The target is NapD from Alphaproteobacteria, a chaperone for periplasmic nitrate reductase. The site lies on its beta sheet, where a largely hydrophobic patch is bordered by histidines and charged residues.

Target sequence: MARELHISSLVVHARPEAADAIRPAMARLPGIEIHGEANGKFVLTLETESEQTIVDHLNTISLLDGVLAATLVFHHVEELTEAE

The starting design is a 64-residue minibinder: SLANLSRAERILLEAARKLAKELPKSKSATITMPDGSTTIEGPASVVEDLLDIIKPRLEEYEAQ

Structure prediction before any mutation:
Amino acid sequence: MARELHISSLVVHARPEAADAIRPAMARLPGIEIHGEANGKFVLTLETESEQTIVDHLNTISLLDGVLAATLVFHHVEELTEAE
Amino acid sequence: SLANLSRAERILLEAARKLAKELPKSKSATITMPDGSTTIEGPASVVEDLLDIIKPRLEEYEAQ
Repeated sequence: MARELHISSLVVHARPEAADAIRPAMARLPGIEIHGEANGKFVLTLETESEQTIVDHLNTISLLDGVLAATLVFHHVEELTEAE
Repeated sequence: SLANLSRAERILLEAARKLAKELPKSKSATITMPDGSTTIEGPASVVEDLLDIIKPRLEEYEAQ
């Protein structure tokens, strides 16, 4: 009945020369938006109804060639109403 | 631009605004969202990276 919406923000730190390959790989992950980038560092949000997606996307991003770290900065959870 | 902010971007920008005002004095920062949610703590250096990267968007958001 009640569903949860999870919105997380991530900072991804990658080698600068890998940024052009990593950017599209992250952008196509469901629920990911990229909000800014500098010197191989990216600010992302992830919106999902499943906590498992957060774990799965963190793992996928961390395994991309050139990614040095993916860090969850905050995690926001709210309850969705049935009207959604 | 700001006319089409997603829910995720709005939440990010609101969190960033609170973090920027409260500048970490330790290795981590915590914020509480207006709807009672809890913000996960991050290392201060990572929080600073986030704030630096989104600063132009945050400035646009605050100017509206």

In the starting model, the binder's first helix lies across target I7, H35, T45 and F74, while its second helix covers target V11, V43 and V73. A pair of binder strands connects the helices. All structures and outcomes here are computed, and none has been confirmed by experiment. Each trial edits the working design, meaning the best binder so far, and residues belong to the binder unless marked as the target's.

How does the variant with A8L, I11H and A15W compare with the starting design in affinity?

It is predicted to fall short, so the edits are dropped. All three sit in the first helix. L8 reaches beyond target T45 to I7, E33 and E47, and W15 adds target V73. However, H11 gives up target F74 and H76, while the unedited R7 and L12 also lose hydrophobic contacts. The added bulk may disturb how the helix sits, though no single edit can be blamed.

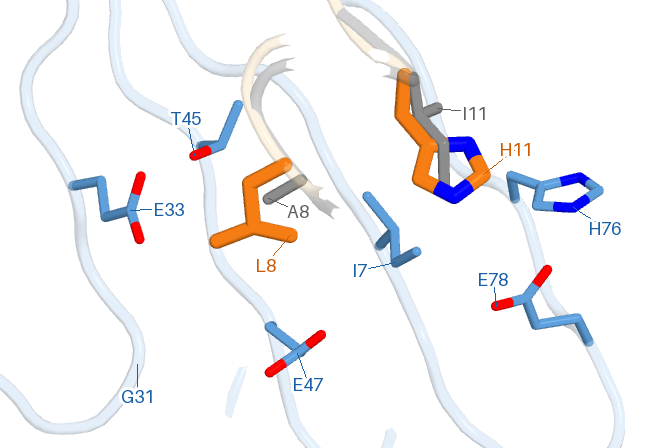
A8L and I11H near target I7, E33, T45, E47 and H76, with old side chains gray, new ones orange and target residues blue. The close-ups each come from a single predicted structure, whose polar contacts are dashed; the text goes by what most predictions agree on, which may be fewer bonds.

Do T39I, E41S and G42A improve affinity for the target?

Yes, predicted affinity improves, and this becomes the working design. In the second strand, I39 forms a backbone hydrogen bond with target H75, which T39 only grazed. A42 rests against target V73, while position 41 stays marginal. Isoleucine suits a strand and alanine is less flexible than glycine, so together the edits may steady pairing with the target's sheet.

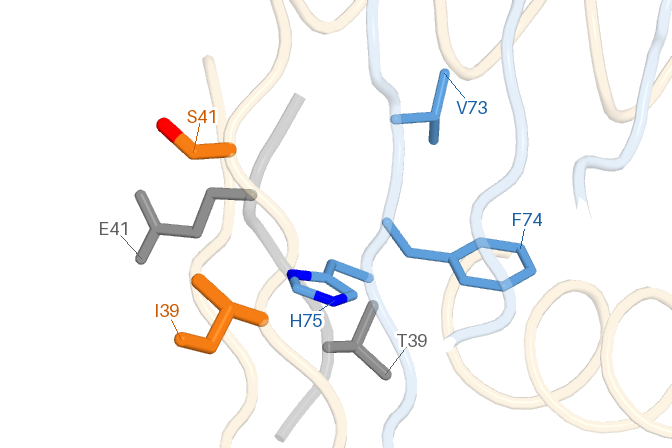
T39I and E41S beside target V73, F74 and H75.

Would the variant with I39V and I40Y be preferred over the working design?

No, neither is predicted to bind better, and the edits are set aside. V39 keeps the bond to target H75, which uses only backbone atoms. Y40 still meets target F74 but leaves V73, and S37 loses its hydrogen bond to target H76. These losses appear to cost little.

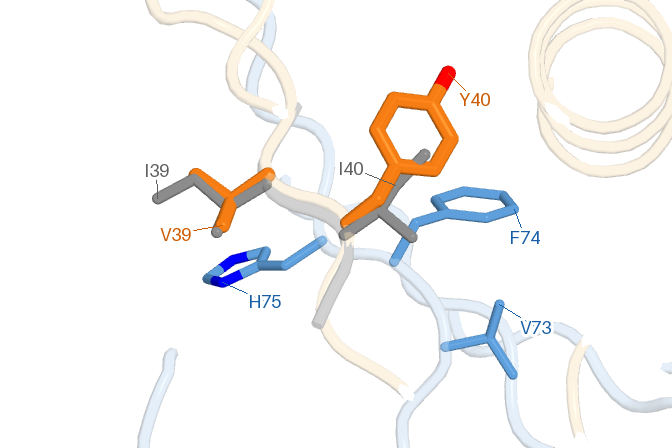
I39V and I40Y beside target V73, F74 and H75.

In what direction, if any, would A42L and L50V move binding?

Sharply downward in the prediction, so neither is kept. In the second helix, L50 nestles among target V11, V43 and V73, which the shorter valine hardly reaches. L42 still contacts target V73, but V46 loses target T71. An underfilled hydrophobic patch, crowding at position 42, or both could be responsible.

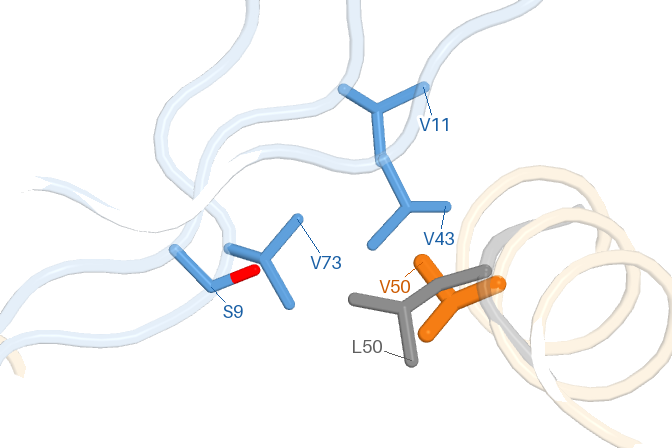
L50V facing target S9, V11, V43 and V73.

Is the variant with I11V and D35I predicted to be the better binder?

Yes, it is predicted better, and both edits carry forward. V11 touches target I7, F74 and H76 just as isoleucine does. Position 35, in the first strand, has no lasting contact before or after, and S37 loses its hydrogen bond to target H76. The contacts do not explain the gain.

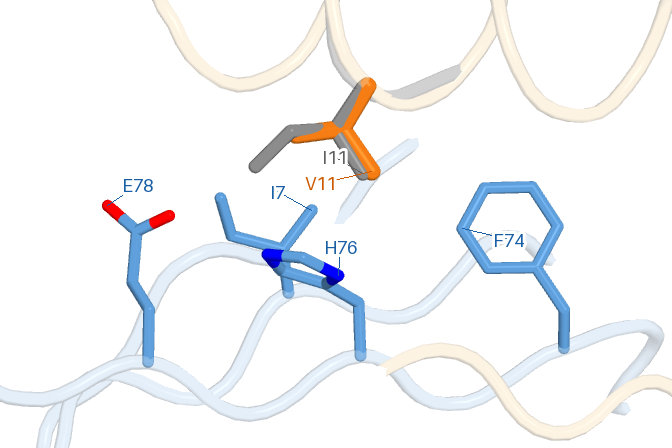
I11V among target I7, F74, H76 and E78.

Would you expect V11H, A15Y and A42W to help the binder engage the target?

No, they are expected to hinder it and are discarded. Each adds a hydrogen bond: H11 to target E78, Y15 to the backbone of target V73, and W42 to that of target L72. Meanwhile S37 loses its backbone bond to target V77, and T38 lets go of target F74 and H76. The large rings may gain their contacts at the expense of strand pairing.

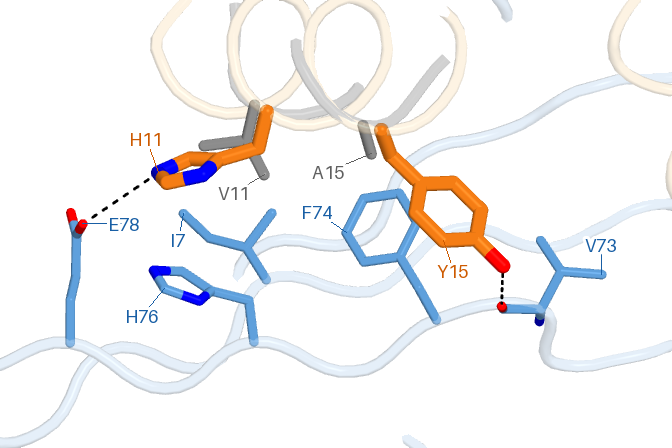
V11H and A15Y near target I7, V73, F74, H76 and E78.

How does the variant with I35D, A42G and A44R compare with the working design?

Its predicted affinity is a close match, and the working design stands. Glycine removes the methyl group that meets target V73, while positions 35 and 44 hold no stable contact either way. That small contact from A42 seems dispensable here.

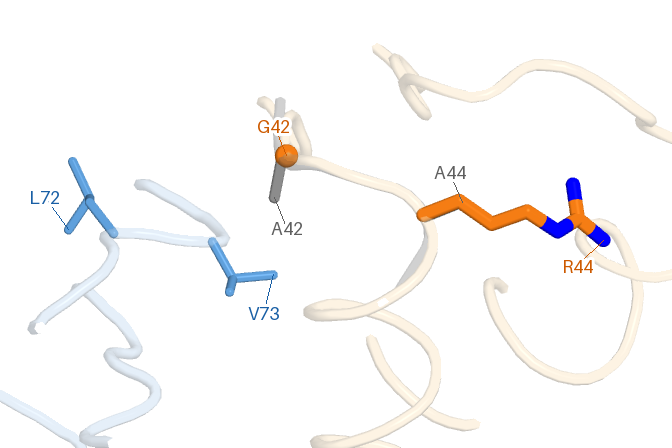
A42G and A44R, shown with target L72 and V73.

Does affinity improve with T32V, S37N and L50F?

Yes, computed affinity improves, and all three join the working design. F50 retains target V11, V43 and V73 and also reaches F74. In the loop, N37 keeps the backbone bond to target V77. V32 has no regular target partner, and A42 eases away from target V73. Fuller coverage of the hydrophobic patch by the aromatic ring is a plausible cause, although L50F is not tested alone.

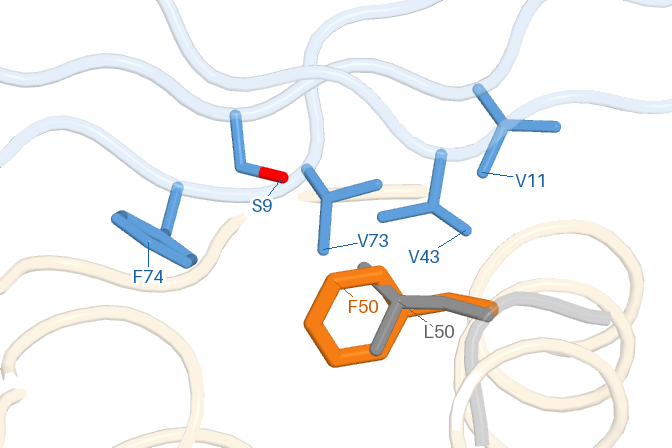
L50F facing target V11, V43, V73 and F74.

Would the variant with A29P, M33F and I40Y be preferred for engaging the target?

No, the working design is predicted to bind better and is retained. Y40 loses the contact that isoleucine makes with target F74. Positions 29, in a loop, and 33, in the first strand, have no persistent target contact in either form, so any effect from them is probably indirect.

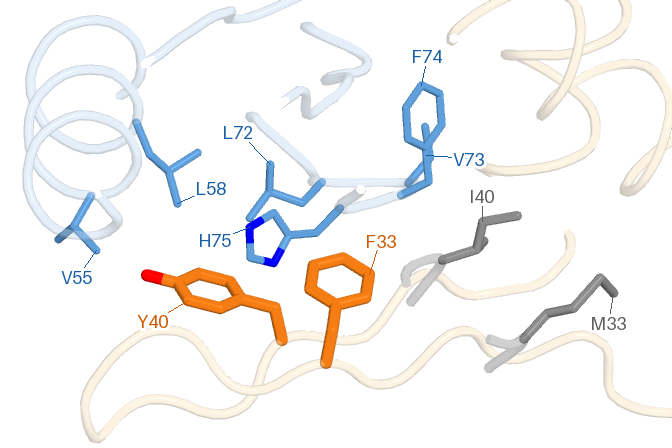
I40Y and M33F with target L72, V73, F74 and H75, the old binder overlaid on the new pose.

Which way, if at all, would R7Y, I39Y and A42L move binding?

Far downward, by prediction, and the edits are dropped. Y7 replaces a salt bridge to target E78 with a hydrogen bond and packing. L42 presses against target V73, but the backbone bonds from position 39 to target H75 and from N37 to target V77 disappear. Lost charge pairing and a loosened strand could both contribute.

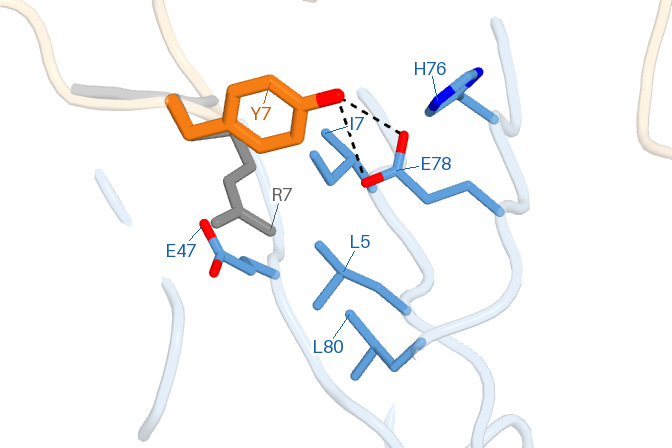
R7Y near target L5, I7 and E78.

Is the variant with I40Y and P56D predicted to bind better?

No, it is predicted worse and is not kept. Position 40 moves from target F74 to L58 and L72, and M33 comes onto the target's sheet. N37 loses its bond to target V77, and T38 loses its contact with target F74 and bond to H76, suggesting that the strands shift. Position 56, in the second helix, remains off the interface.

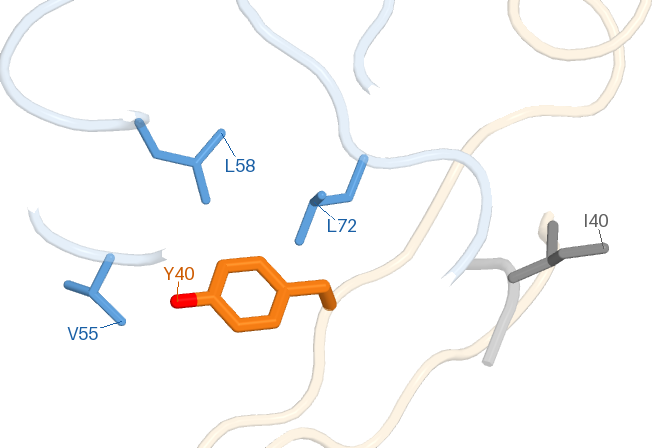
I40Y with target V55, L58 and L72, the old binder overlaid on the new pose.

Should S45D and P56D help the binder engage the target?

No, modelled engagement seems unaffected, so neither is adopted. Both second-helix positions lack a regular target contact before and after. P56D is tolerated here, which suggests that it does not alone account for the previous loss.

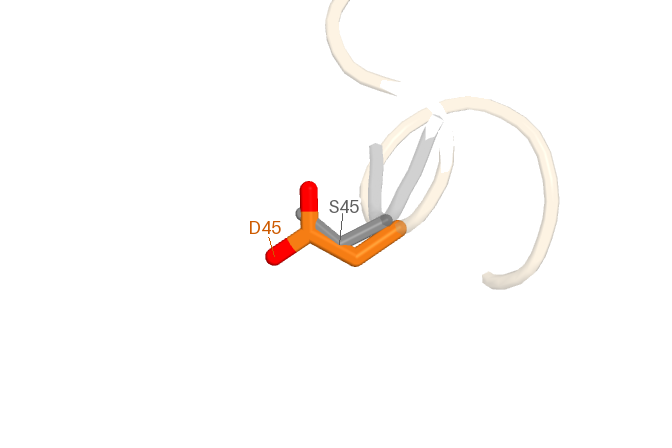
S45D, with no target residue near enough to draw.

How does the variant with E9L, S41T and A42V compare in affinity with the working design?

It is predicted to fall far short and is discarded. L9 still meets target H35, and V42 contacts target V73. But T41 lacks the backbone bond that S41 makes to target V73, and N37 and T38 lose their bonds to target V77 and H76. Beta-branched residues usually suit strands, yet two adjacent ones may crowd this particular stretch.

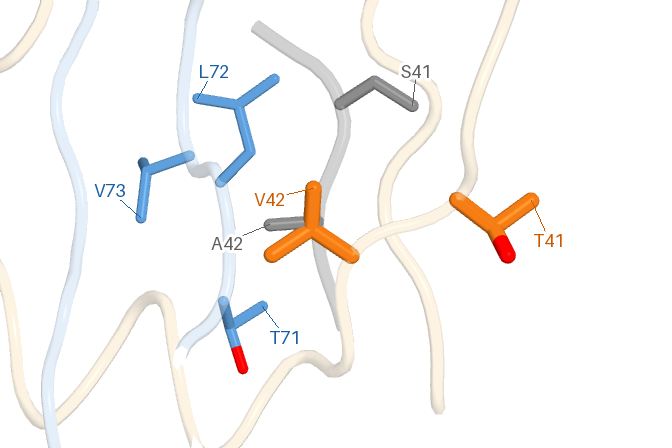
S41T and A42V beside target T71, L72 and V73.

Do A29P and I40Y improve affinity?

No, predicted affinity is steady, and the working design is unchanged. P29 stays clear of the target, and Y40 preserves the contact with target F74. The earlier variant carrying this pair plus M33F fares worse, which points to M33F as the harmful addition in that combination.

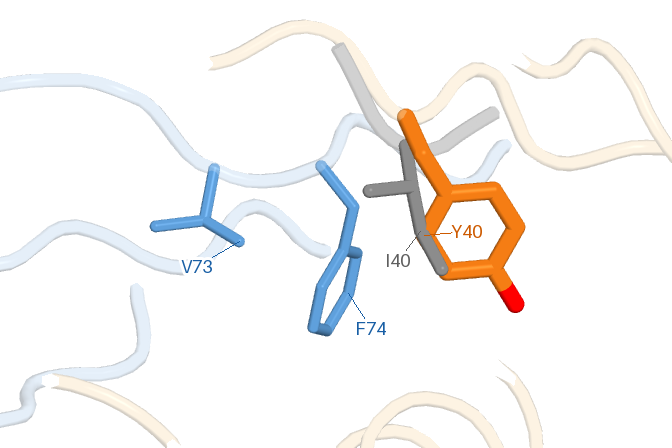
I40Y beside target V73 and F74.

Would the variant with L12K and D49Q be preferred over the working design?

No, the working design is predicted to bind far better and stays. Its L12 lies against target H35, T45 and F74, and its D49 forms a salt bridge with target K41. The variant cannot be placed reliably on the target, so its contacts are unknown. Burying a lysine and removing a charge pair are both plausible costs.

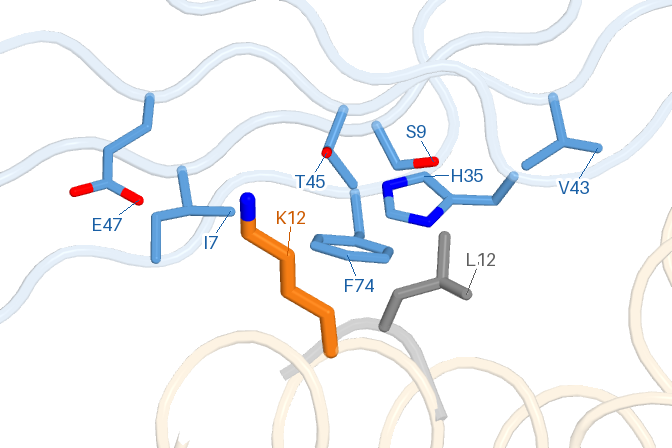
L12K near target H35, V43, T45 and F74, the variant overlaid on the earlier design's pose.

In what direction, if any, would N4K, M33F and E48R shift binding?

Downward in the model, so none is kept. No edited position contacts the target consistently, before or after, leaving the drop unexplained by contacts. M33F again accompanies a loss, perhaps through the binder's own packing, though the added positive charge could matter too.

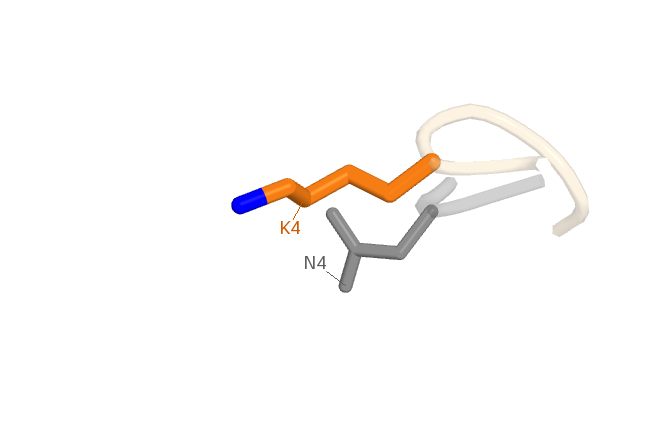
N4K, with no target residue within drawing range.

Is the variant with E9T, T38N and F50L predicted to be the better binder?

No, it is predicted far worse, and the edits are dropped. T9 keeps target H35, but positions 38 and 50 both lose target F74. N38 bonds to the backbone of target H75 where T38 bonds to target H76, and the backbone bonds from N37 and I39 vanish. Since earlier working designs carry L50, disrupted strand pairing probably adds to any cost of removing the ring.

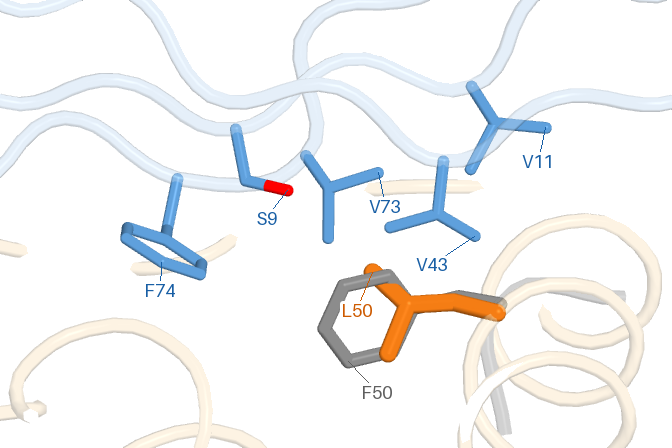
F50L facing target V11, V43, V73 and F74.

Would you expect S45D and D52E to help engagement?

No, predicted engagement seems unchanged, and the edits are left out. Neither second-helix position has a lasting target contact in either form, so these acidic side chains probably face solvent.

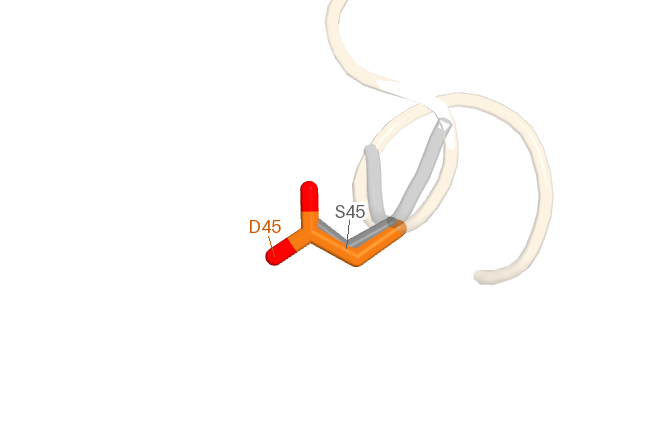
S45D, with no target residue close enough to show.

How does the variant with L12V and T38Q compare with the working design?

Its predicted affinity falls far short, so it is not adopted. V12 keeps the same target partners, H35, T45 and F74, though the shorter side chain may fit less snugly. Q38 still touches target H76 but loses the hydrogen bond to it and the contact with target F74. The backbone bonds from N37 and I39 go too. Both replacements of T38 thus accompany lost pairing, suggesting that threonine helps seat the strand.

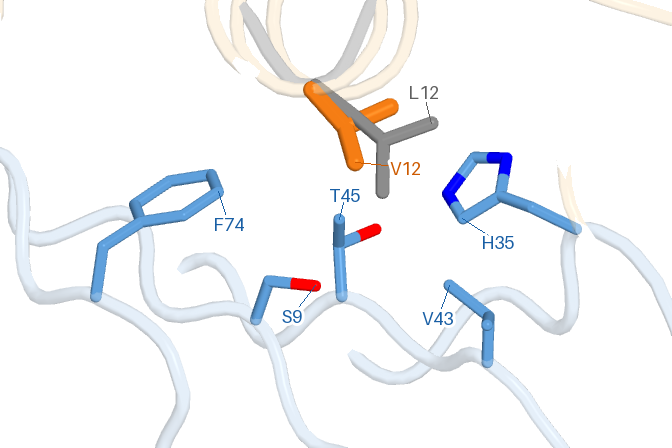
L12V among target H35, V43, T45 and F74.

Which design comes out best overall?

It is the working design from the eighth trial, carrying I11V, T32V, D35I, S37N, T39I, E41S, G42A and L50F. It is predicted to bind far better than the start, with a confidently modelled interface.

Final sequence: SLANLSRAERVLLEAARKLAKELPKSKSATIVMPIGNTIISAPASVVEDFLDIIKPRLEEYEAQ

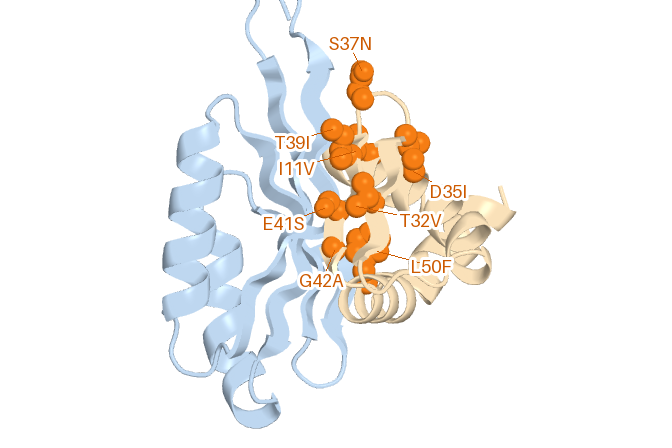
The whole final complex, with the target pale blue, the binder pale orange and side chains that differ from the start as orange spheres.

What does this target want from a binder?

The predictions favor a strand paired with the target's sheet, with backbone bonds from binder positions 37, 39 and 41 to target V77, H75 and V73. That arrangement goes with threonine at 38, isoleucine or valine at 39, serine at 41, and alanine or glycine at 42. Isoleucine at 40 covers target F74, and variants with tyrosine there at best break even.

They also favor closely fitted hydrophobic side chains on the helices: valine at 11, leucine at 12, alanines at 8 and 15, and phenylalanine at 50 over target V11, V43, V73 and F74. At the rim, the favored design keeps R7 paired with target E78 and D49 with target K41.

The predictions disfavor combinations that enlarge 15 or 42, put histidine at 11 or phenylalanine at 33, shrink 50, replace L12 or T38, or remove either salt bridge. Because the edits come in groups, these individual preferences remain inferences. The recurring pattern is that new side-chain contacts do not rescue predicted binding when backbone pairing is lost.